# Shaping a nanobody against a phage gp6-like connector protein

## The starting design

The starting design was a nanobody directed at the phage gp6-like head-tail connector protein from Alistipes indistinctus. All structures and outcomes here were computed, with each effect judged from a predicted interface and nothing measured in a lab.

Target: MVTVARIETGDSKITIDEVKSYIHLIGNERDDELQVMLDAAIAAVEDYCNISLRPTTWKLSQDLATDNQKLFYPPVIEVVSINDYDGLQLQYKVLQDIVYIDTASSFICTYKTGEAEDANRYKAAVLAYTGLLFDGNDDNNSFNIVMSRYLPYRML

Starting nanobody: QVKLEESGGGLVQAGRSLRLSCAASEHFFLFKEMGWFRQAPGKERESVAVIRYFNGSTSYADSVKGRFTISRDNAKKTLYLQMNSLKPEDTAVYYCAALGWQQLGFDSWGQGTQVTVSS

Co-folded model of the target and the binder:
Amino acid sequence: MVTVARIETGDSKITIDEVKSYIHLIGNERDDELQVMLDAAIAAVEDYCNISLRPTTWKLSQDLATDNQKLFYPPVIEVVSINDYDGLQLQYKVLQDIVYIDTASSFICTYKTGEAEDANRYKAAVLAYTGLLFDGNDDNNSFNIVMSRYLPYRML
Amino acid sequence: QVKLEESGGGLVQAGRSLRLSCAASEHFFLFKEMGWFRQAPGKERESVAVIRYFNGSTSYADSVKGRFTISRDNAKKTLYLQMNSLKPEDTAVYYCAALGWQQLGFDSWGQGTQVTVSS
């Protein structure tokens, strides 16, 4: 089984001030609420497109003994460590977003991703979805409609 | 940390109905999927029903199709499982679970609620 978890996230270039401008919101009294919605929208778009829109540190756990693993949410900018479940440091090589382990093993990989190329096209989707969440219009198909309108060519 | 709290379990006669509820401490837009799982004594935990945030689509285990219905109320932060035509083999601890964005496996779990179906 492969799991991935976000350990640490840097600041996004998409700000609540930009969201406020997009939705025509004046004042700061709902900033905390809006920030939660923006963070959720960023995470949702990152997952939908399999990309990172902010500096992020990830922990990937692979339970099956294997000699290669695709890392999620590219671009991968650094593999910090790969250890087996006993804590032994493994020998590996990295090519783009794939790690190759010299001897097949189960392992834990800590790695970092940066901001995706052409991040501005994802910004419109993030802003639109954050506004939709803020208005309370999160029905059964709202995310799909926004993504289809703003991201017709999701990255595979 | 997201808290999930199940309710509505109990002892019920075969052929009757129960409705389980799961109250979440956070908005459902934090999760790409939510679901109900169950574990009978001496058995592995199994998926019962899943609802996807993206488009509201649902999936059910074959053993419960046509009898169980998953639904959600986003405003109340509550997930439901309507269980009709209950059978003794439905006896288990039922768990509410949520799958966050950027996760590959369900990462938030409730404490569980017991459902016991007598013949």

Residues are numbered sequentially along each chain, without an antibody numbering scheme.

In CDR1, the nanobody's F29 lay against target M37, A40 and L133, and K32 formed a salt bridge with target D47. In CDR2, Y53 hydrogen-bonded to target Y129, while F54 rested on target Y48, F143 and N144. Framework residues R72 and N74 hydrogen-bonded to the target loop at N140 and D138. From CDR3, W101 and Q102 met the target helix around A43 and D47, and L104 covered a strand near the target's N-terminus.

Each round made replacements in the current lead, initially this design, and was compared with it.

## Round 1: N55D

The nanobody's N55, in CDR2, only grazed target N140. Aspartate there was predicted to boost binding, and the variant became the current lead.

D55 packed against target N144, and neighbouring F54 gained a backbone-to-backbone hydrogen bond with the same residue. With no new salt bridge, the benefit may have come from better seating of the loop.

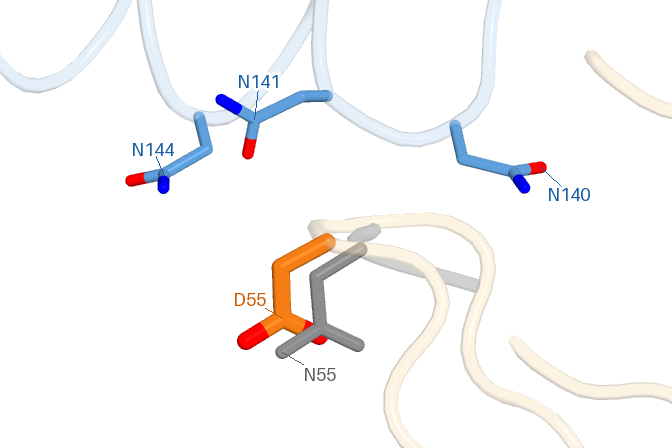
N55D near target N140, N141 and N144, with the old side chain gray, the new one orange and target residues blue. The close-ups each come from a single predicted structure, whose polar contacts are dashed; the text counts only contacts that most of the models share.

## Round 2: Y53R

In CDR2, Y53 hydrogen-bonded to target Y129 and leaned on target F143. With arginine, the design was far more likely to bind, by the model, and Y53R was carried forward.

R53 kept the bond to Y129 and added a salt bridge with target D138. Its long, positively charged side chain could serve both partners, which probably explained the gain.

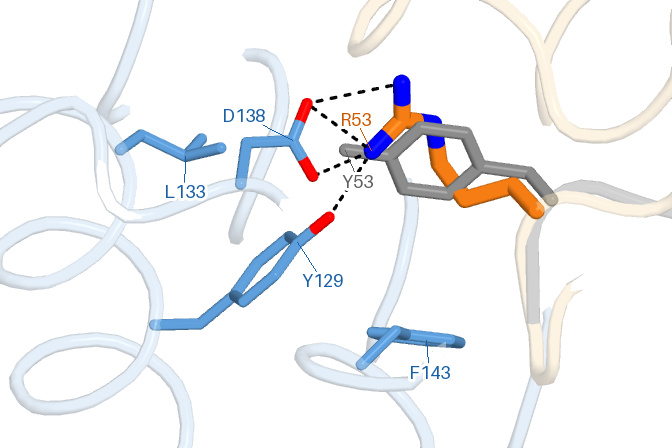
Y53R with target Y129, L133, D138 and F143.

## Round 3: F29L

The CDR1 residue F29 covered a hydrophobic patch of target V36, M37, A40 and L133. Leucine was predicted to diminish binding sharply and was not kept.

The model could no longer place the nanobody with confidence. Leucine is hydrophobic but smaller than phenylalanine, so it may have filled the patch too poorly.

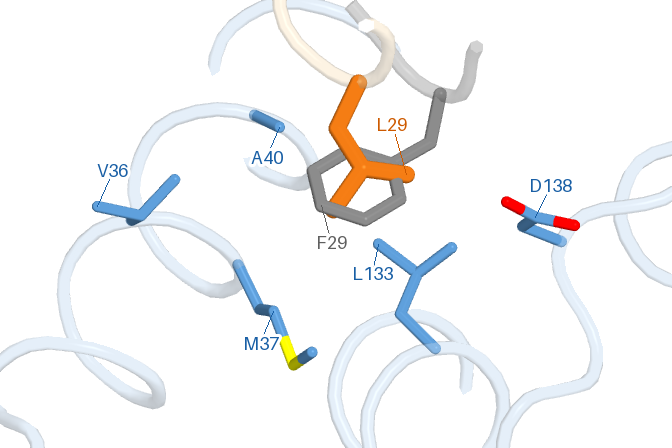
F29L with target V36, M37, A40, L133 and D138.

## Round 4: M34L+L99Q+G105I+F106Y

Neither M34 in CDR1 nor L99, G105 and F106 in CDR3 touched the target steadily. Together, the replacements made the design more likely to bind, by the model, and it became the current lead.

Only I105 reached the target, packing on M1. Elsewhere, nanobody I51, R53 and F54 gained contact with target N140, F143 and D47, respectively, while F54 and D55 lost their hold on target N144. Added hydrophobic contact may have helped, but no single replacement could be credited.

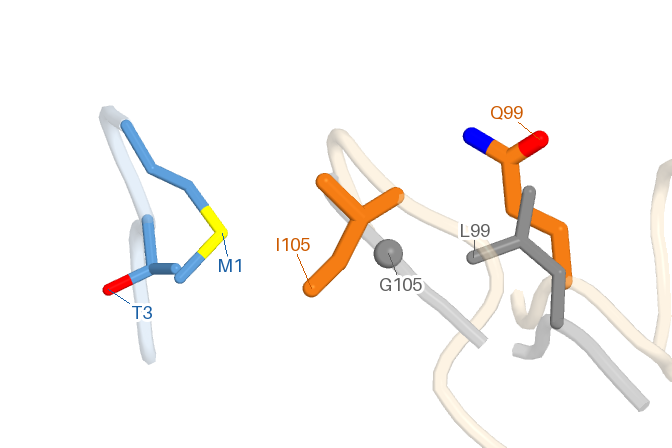
G105I and L99Q with target M1 and T3.

## Round 5: Q102F

In CDR3, Q102 hydrogen-bonded to target R6 and E46 and packed on target A43, D47, W58 and Y73. Phenylalanine left predicted binding about unchanged, so the current lead kept glutamine.

F102 lay against all of these residues and retained a backbone hydrogen bond to D47. Its packing may have offset the lost side-chain hydrogen bonds and some lost contacts of nanobody W101 and L104.

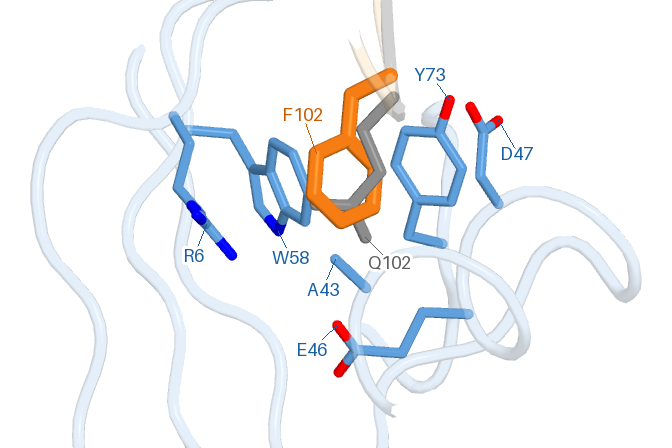
Q102F with target R6, A43, E46, D47, W58 and Y73.

## Round 6: R53Y

The nanobody's R53 engaged target Y129, D138 and F143. Restoring tyrosine was predicted to diminish binding, and arginine stayed.

Y53 hydrogen-bonded to both Y129 and D138 and still touched F143, but could form no salt bridge. Nanobody R72 also lost its bond to the D138 backbone. As in round 2, the charge pair seemed worth more than a neutral contact.

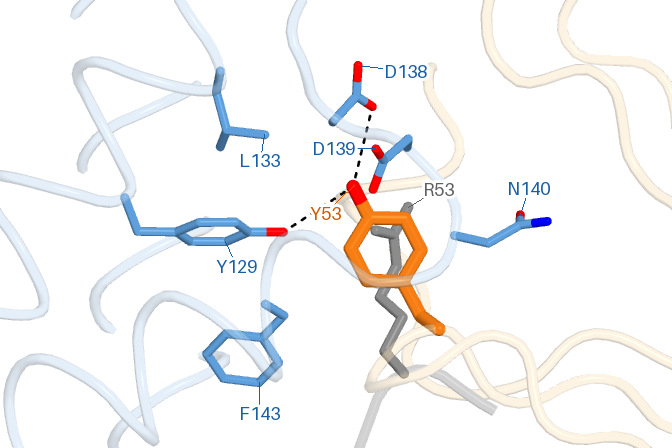
R53Y with target Y129, D138, N140 and F143.

## Round 7: F54Y+D55Y+G56R+L104V

In CDR2, F54 packed on target D47, Y48 and F143, while D55 and G56 only brushed the target around N144. In CDR3, L104 covered target V2, T3, V4 and F72. The variant was less likely to bind, by the model, and was set aside.

Y54 added hydrogen bonds to target D47 and the Y48 backbone, Y55 reached target M155, and R56 found no steady partner. However, V104 touched only T3, and nanobody R72 lost its salt bridge with target D138. These losses may have outweighed the gains.

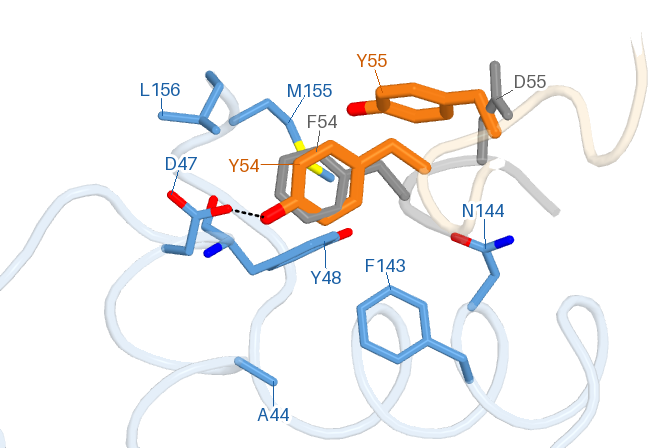
F54Y and D55Y with target D47, Y48, F143, N144 and M155.

## Round 8: L30I+K32Y+R53S+G100W

Nanobody K32 and R53 formed salt bridges with target D47 and D138, while L30 and G100 barely met target A40 and D47. Predicted binding fell steeply, and the current lead stood.

No reliable pose emerged. Removing both salt bridges was a plausible cause, although a bulky tryptophan in place of glycine could also have disturbed CDR3.

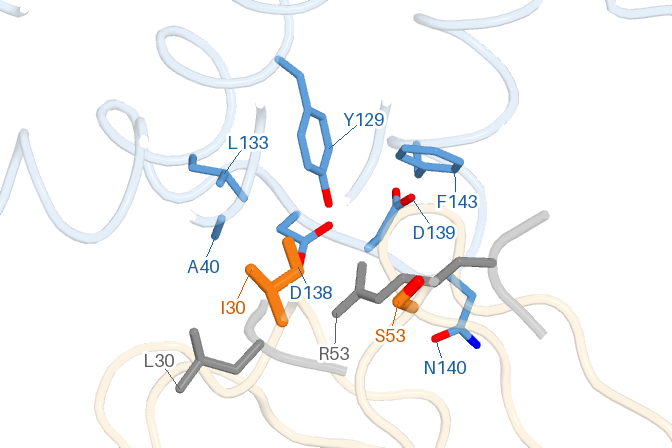
R53S and L30I, laid onto the earlier design's pose, with target A40, Y129, D138 and F143.

## Round 9: F54R

The ring of nanobody F54 sat against target D47, Y48 and F143. Arginine made the design much less likely to bind, by the model, and was dropped.

R54 still touched Y48 and F143, but brought its positive charge near target R154. Nanobody R72 also lost its bonds to target D138. Repulsion and the loss of aromatic packing probably both contributed.

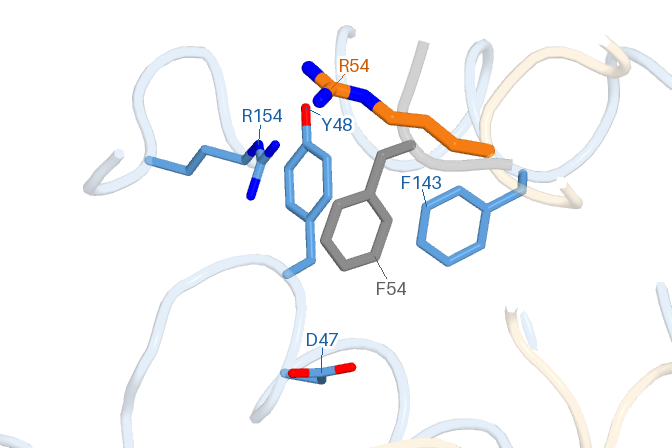
F54R with target D47, Y48, F143 and R154.

## Round 10: F29L+R52H+G100P+L104G

Nanobody F29 and L104 covered the hydrophobic patches around target M37 and V4, while R52 and G100 lightly touched target N140 and D47. The combination was predicted to diminish binding greatly and was discarded.

The model found no convincing placement. F29L had been enough for that in round 3, so little could be inferred about the other replacements.

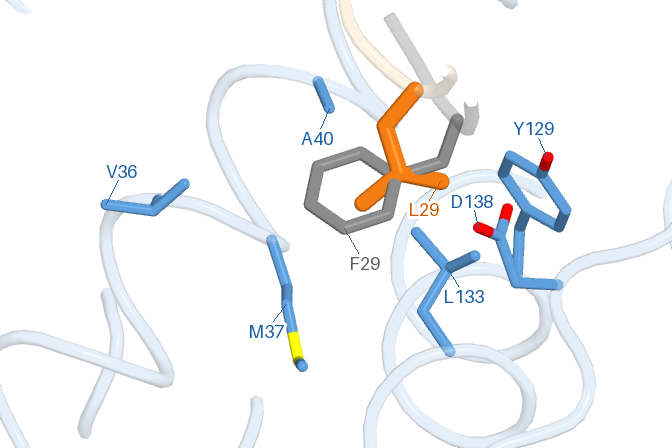
F29L with target V36, M37, A40 and L133.

## Round 11: R52D

In CDR2, R52 made only glancing contact with target N140. By the model, the aspartate variant was far less likely to bind, and R52 was retained.

The pose became uncertain, which so slight a contact did not explain. Arginine may have supported the loop's shape, or its charge may have suited the acidic target loop carrying D138 and D139.

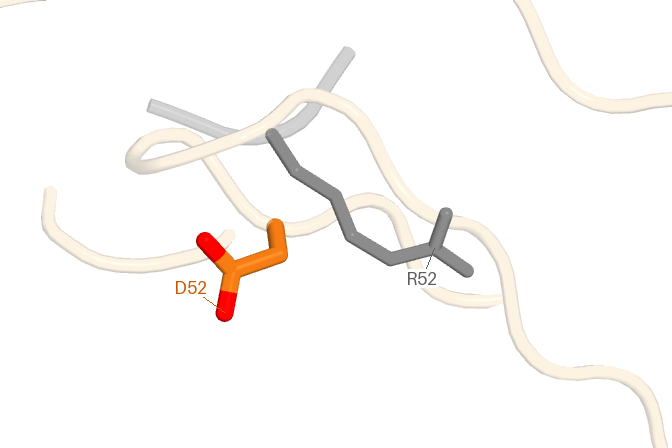
R52D, with no target residue close enough to be drawn.

## Round 12: F29D

Nanobody F29 rested on target V36, M37, A40 and L133. A large drop in binding was predicted for aspartate, leaving the current lead in place.

No dependable pose was found. A short, charged side chain would cover little of this nonpolar surface and be costly to bury.

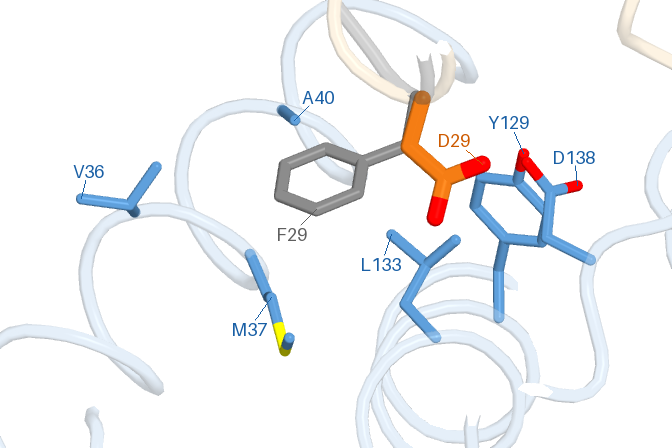
F29D, laid onto the earlier design's pose, with target V36, M37, A40 and L133.

## Round 13: F29I+D55E+G100K+L104V

Nanobody F29 and L104 occupied their hydrophobic patches, while D55 and G100 skimmed target N144 and D47. This set was predicted to diminish binding and was not adopted.

I29 kept the phenylalanine's packing partners, so a ring was not essential for reaching them. E55 remained marginal, and K100 had no steady contact. V104 again touched only target T3, a possible cost shared with round 7.

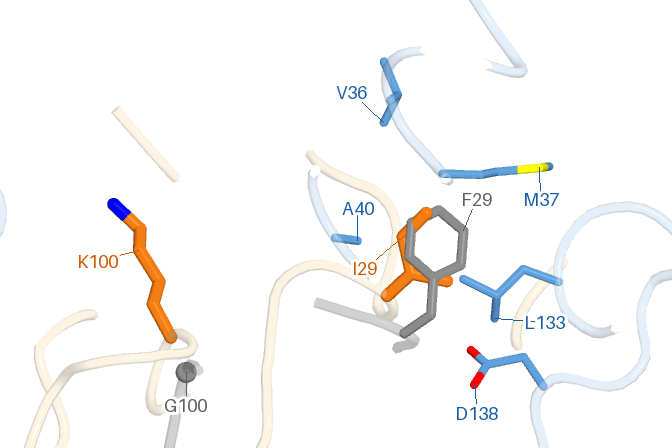
F29I and G100K with target V36, M37, A40 and L133.

## Round 14: L30I+R52Y+R53F+L104K

Nanobody L30 and R52 grazed target A40 and N140, R53 engaged target Y129, D138 and F143, and L104 covered target V2, T3, V4 and F72. The model rated this variant far less likely to bind, and the current lead remained.

F53 packed on target D139, N140 and F143 but lacked arginine's polar bonds. K104 lost V2 and brought charge to a largely hydrophobic patch, Y52 had no steady contact, and I30 stayed marginal. Several of these changes could have contributed.

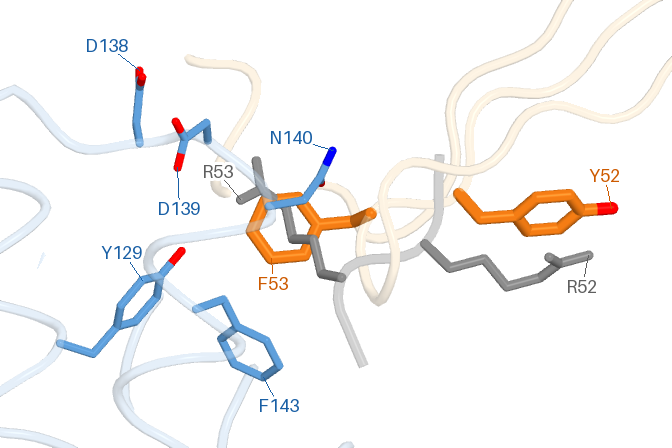
R53F and R52Y with target Y129, D138, D139, N140 and F143.

## Round 15: F29L

This replacement was now made alone in the lead from round 4, where F29 still spanned target V36, M37, A40 and L133. Leucine was again predicted to diminish binding severely and was rejected.

This time a pose was obtained, in which L29 touched only L133. Since isoleucine had reached the whole patch, shape probably mattered along with size.

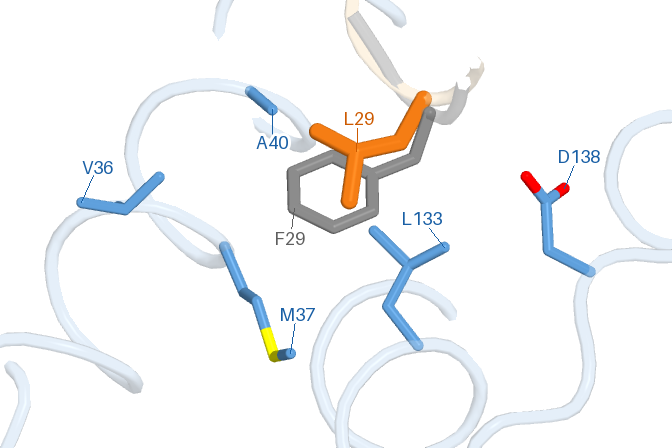
F29L with target V36, M37, A40, L133 and D138.

## Round 16: K32P+R52G+F54N+L104G

Nanobody K32 paired with target D47, R52 brushed target N140, F54 lay on target D47, Y48 and F143, and L104 covered the patch around target V4. The result was much less likely to bind, by the model, and was not carried forward.

The nanobody could not be placed with confidence. A salt bridge and two hydrophobic side chains had gone at once, so their separate effects were unknown.

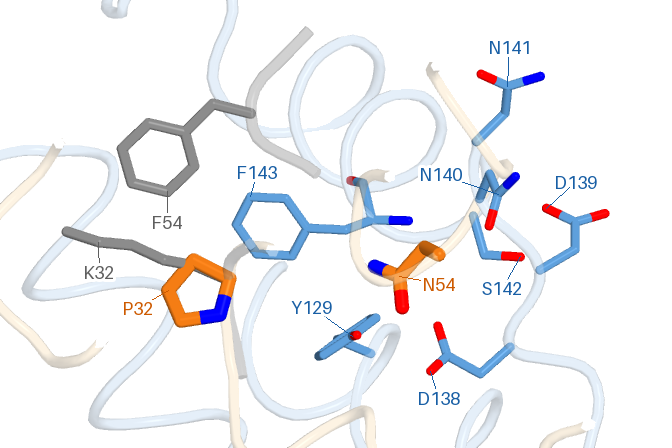
F54N and K32P, laid onto the earlier design's pose, with target Y129, D138, N140 and F143.

## The final design

The best design was the lead from round 4, carrying M34L+Y53R+N55D+L99Q+G105I+F106Y. Its predicted interface was confident, and it was far more likely to bind than the start, by the model.

Final nanobody: QVKLEESGGGLVQAGRSLRLSCAASEHFFLFKELGWFRQAPGKERESVAVIRRFDGSTSYADSVKGRFTISRDNAKKTLYLQMNSLKPEDTAVYYCAAQGWQQLIYDSWGQGTQVTVSS

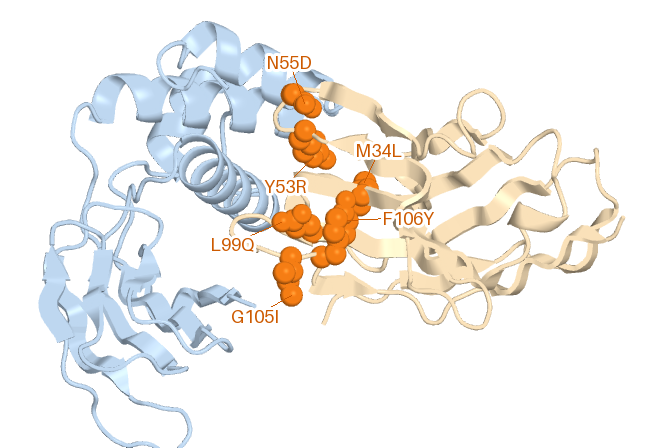
The final complex, with the target pale blue, the nanobody pale orange and side chains that differ from the start as orange spheres.

## What this target wants from a binder

The predictions favored large hydrophobic side chains at separate sites: nanobody F29 on target V36, M37, A40 and L133, and F54 against target Y48 and F143. Nanobody L104 covered target V2, T3, V4 and F72, though it was only replaced in combinations. W101, on target A43, A44 and F143, was never varied.

Positive charge suited the target's acidic residues, most clearly nanobody R53 beside target D138 and Y129. Nanobody R72 also paired with target D138, and K32 with target D47, but neither was tested alone. Aspartate was preferred to asparagine at nanobody position 55, and position 102 accepted glutamine or phenylalanine.

The predictions argued against leucine or aspartate at nanobody position 29, losing the charge at 53, and placing arginine at 54, near target R154. They also disfavored aspartate at 52, even though the original arginine hardly touched the target.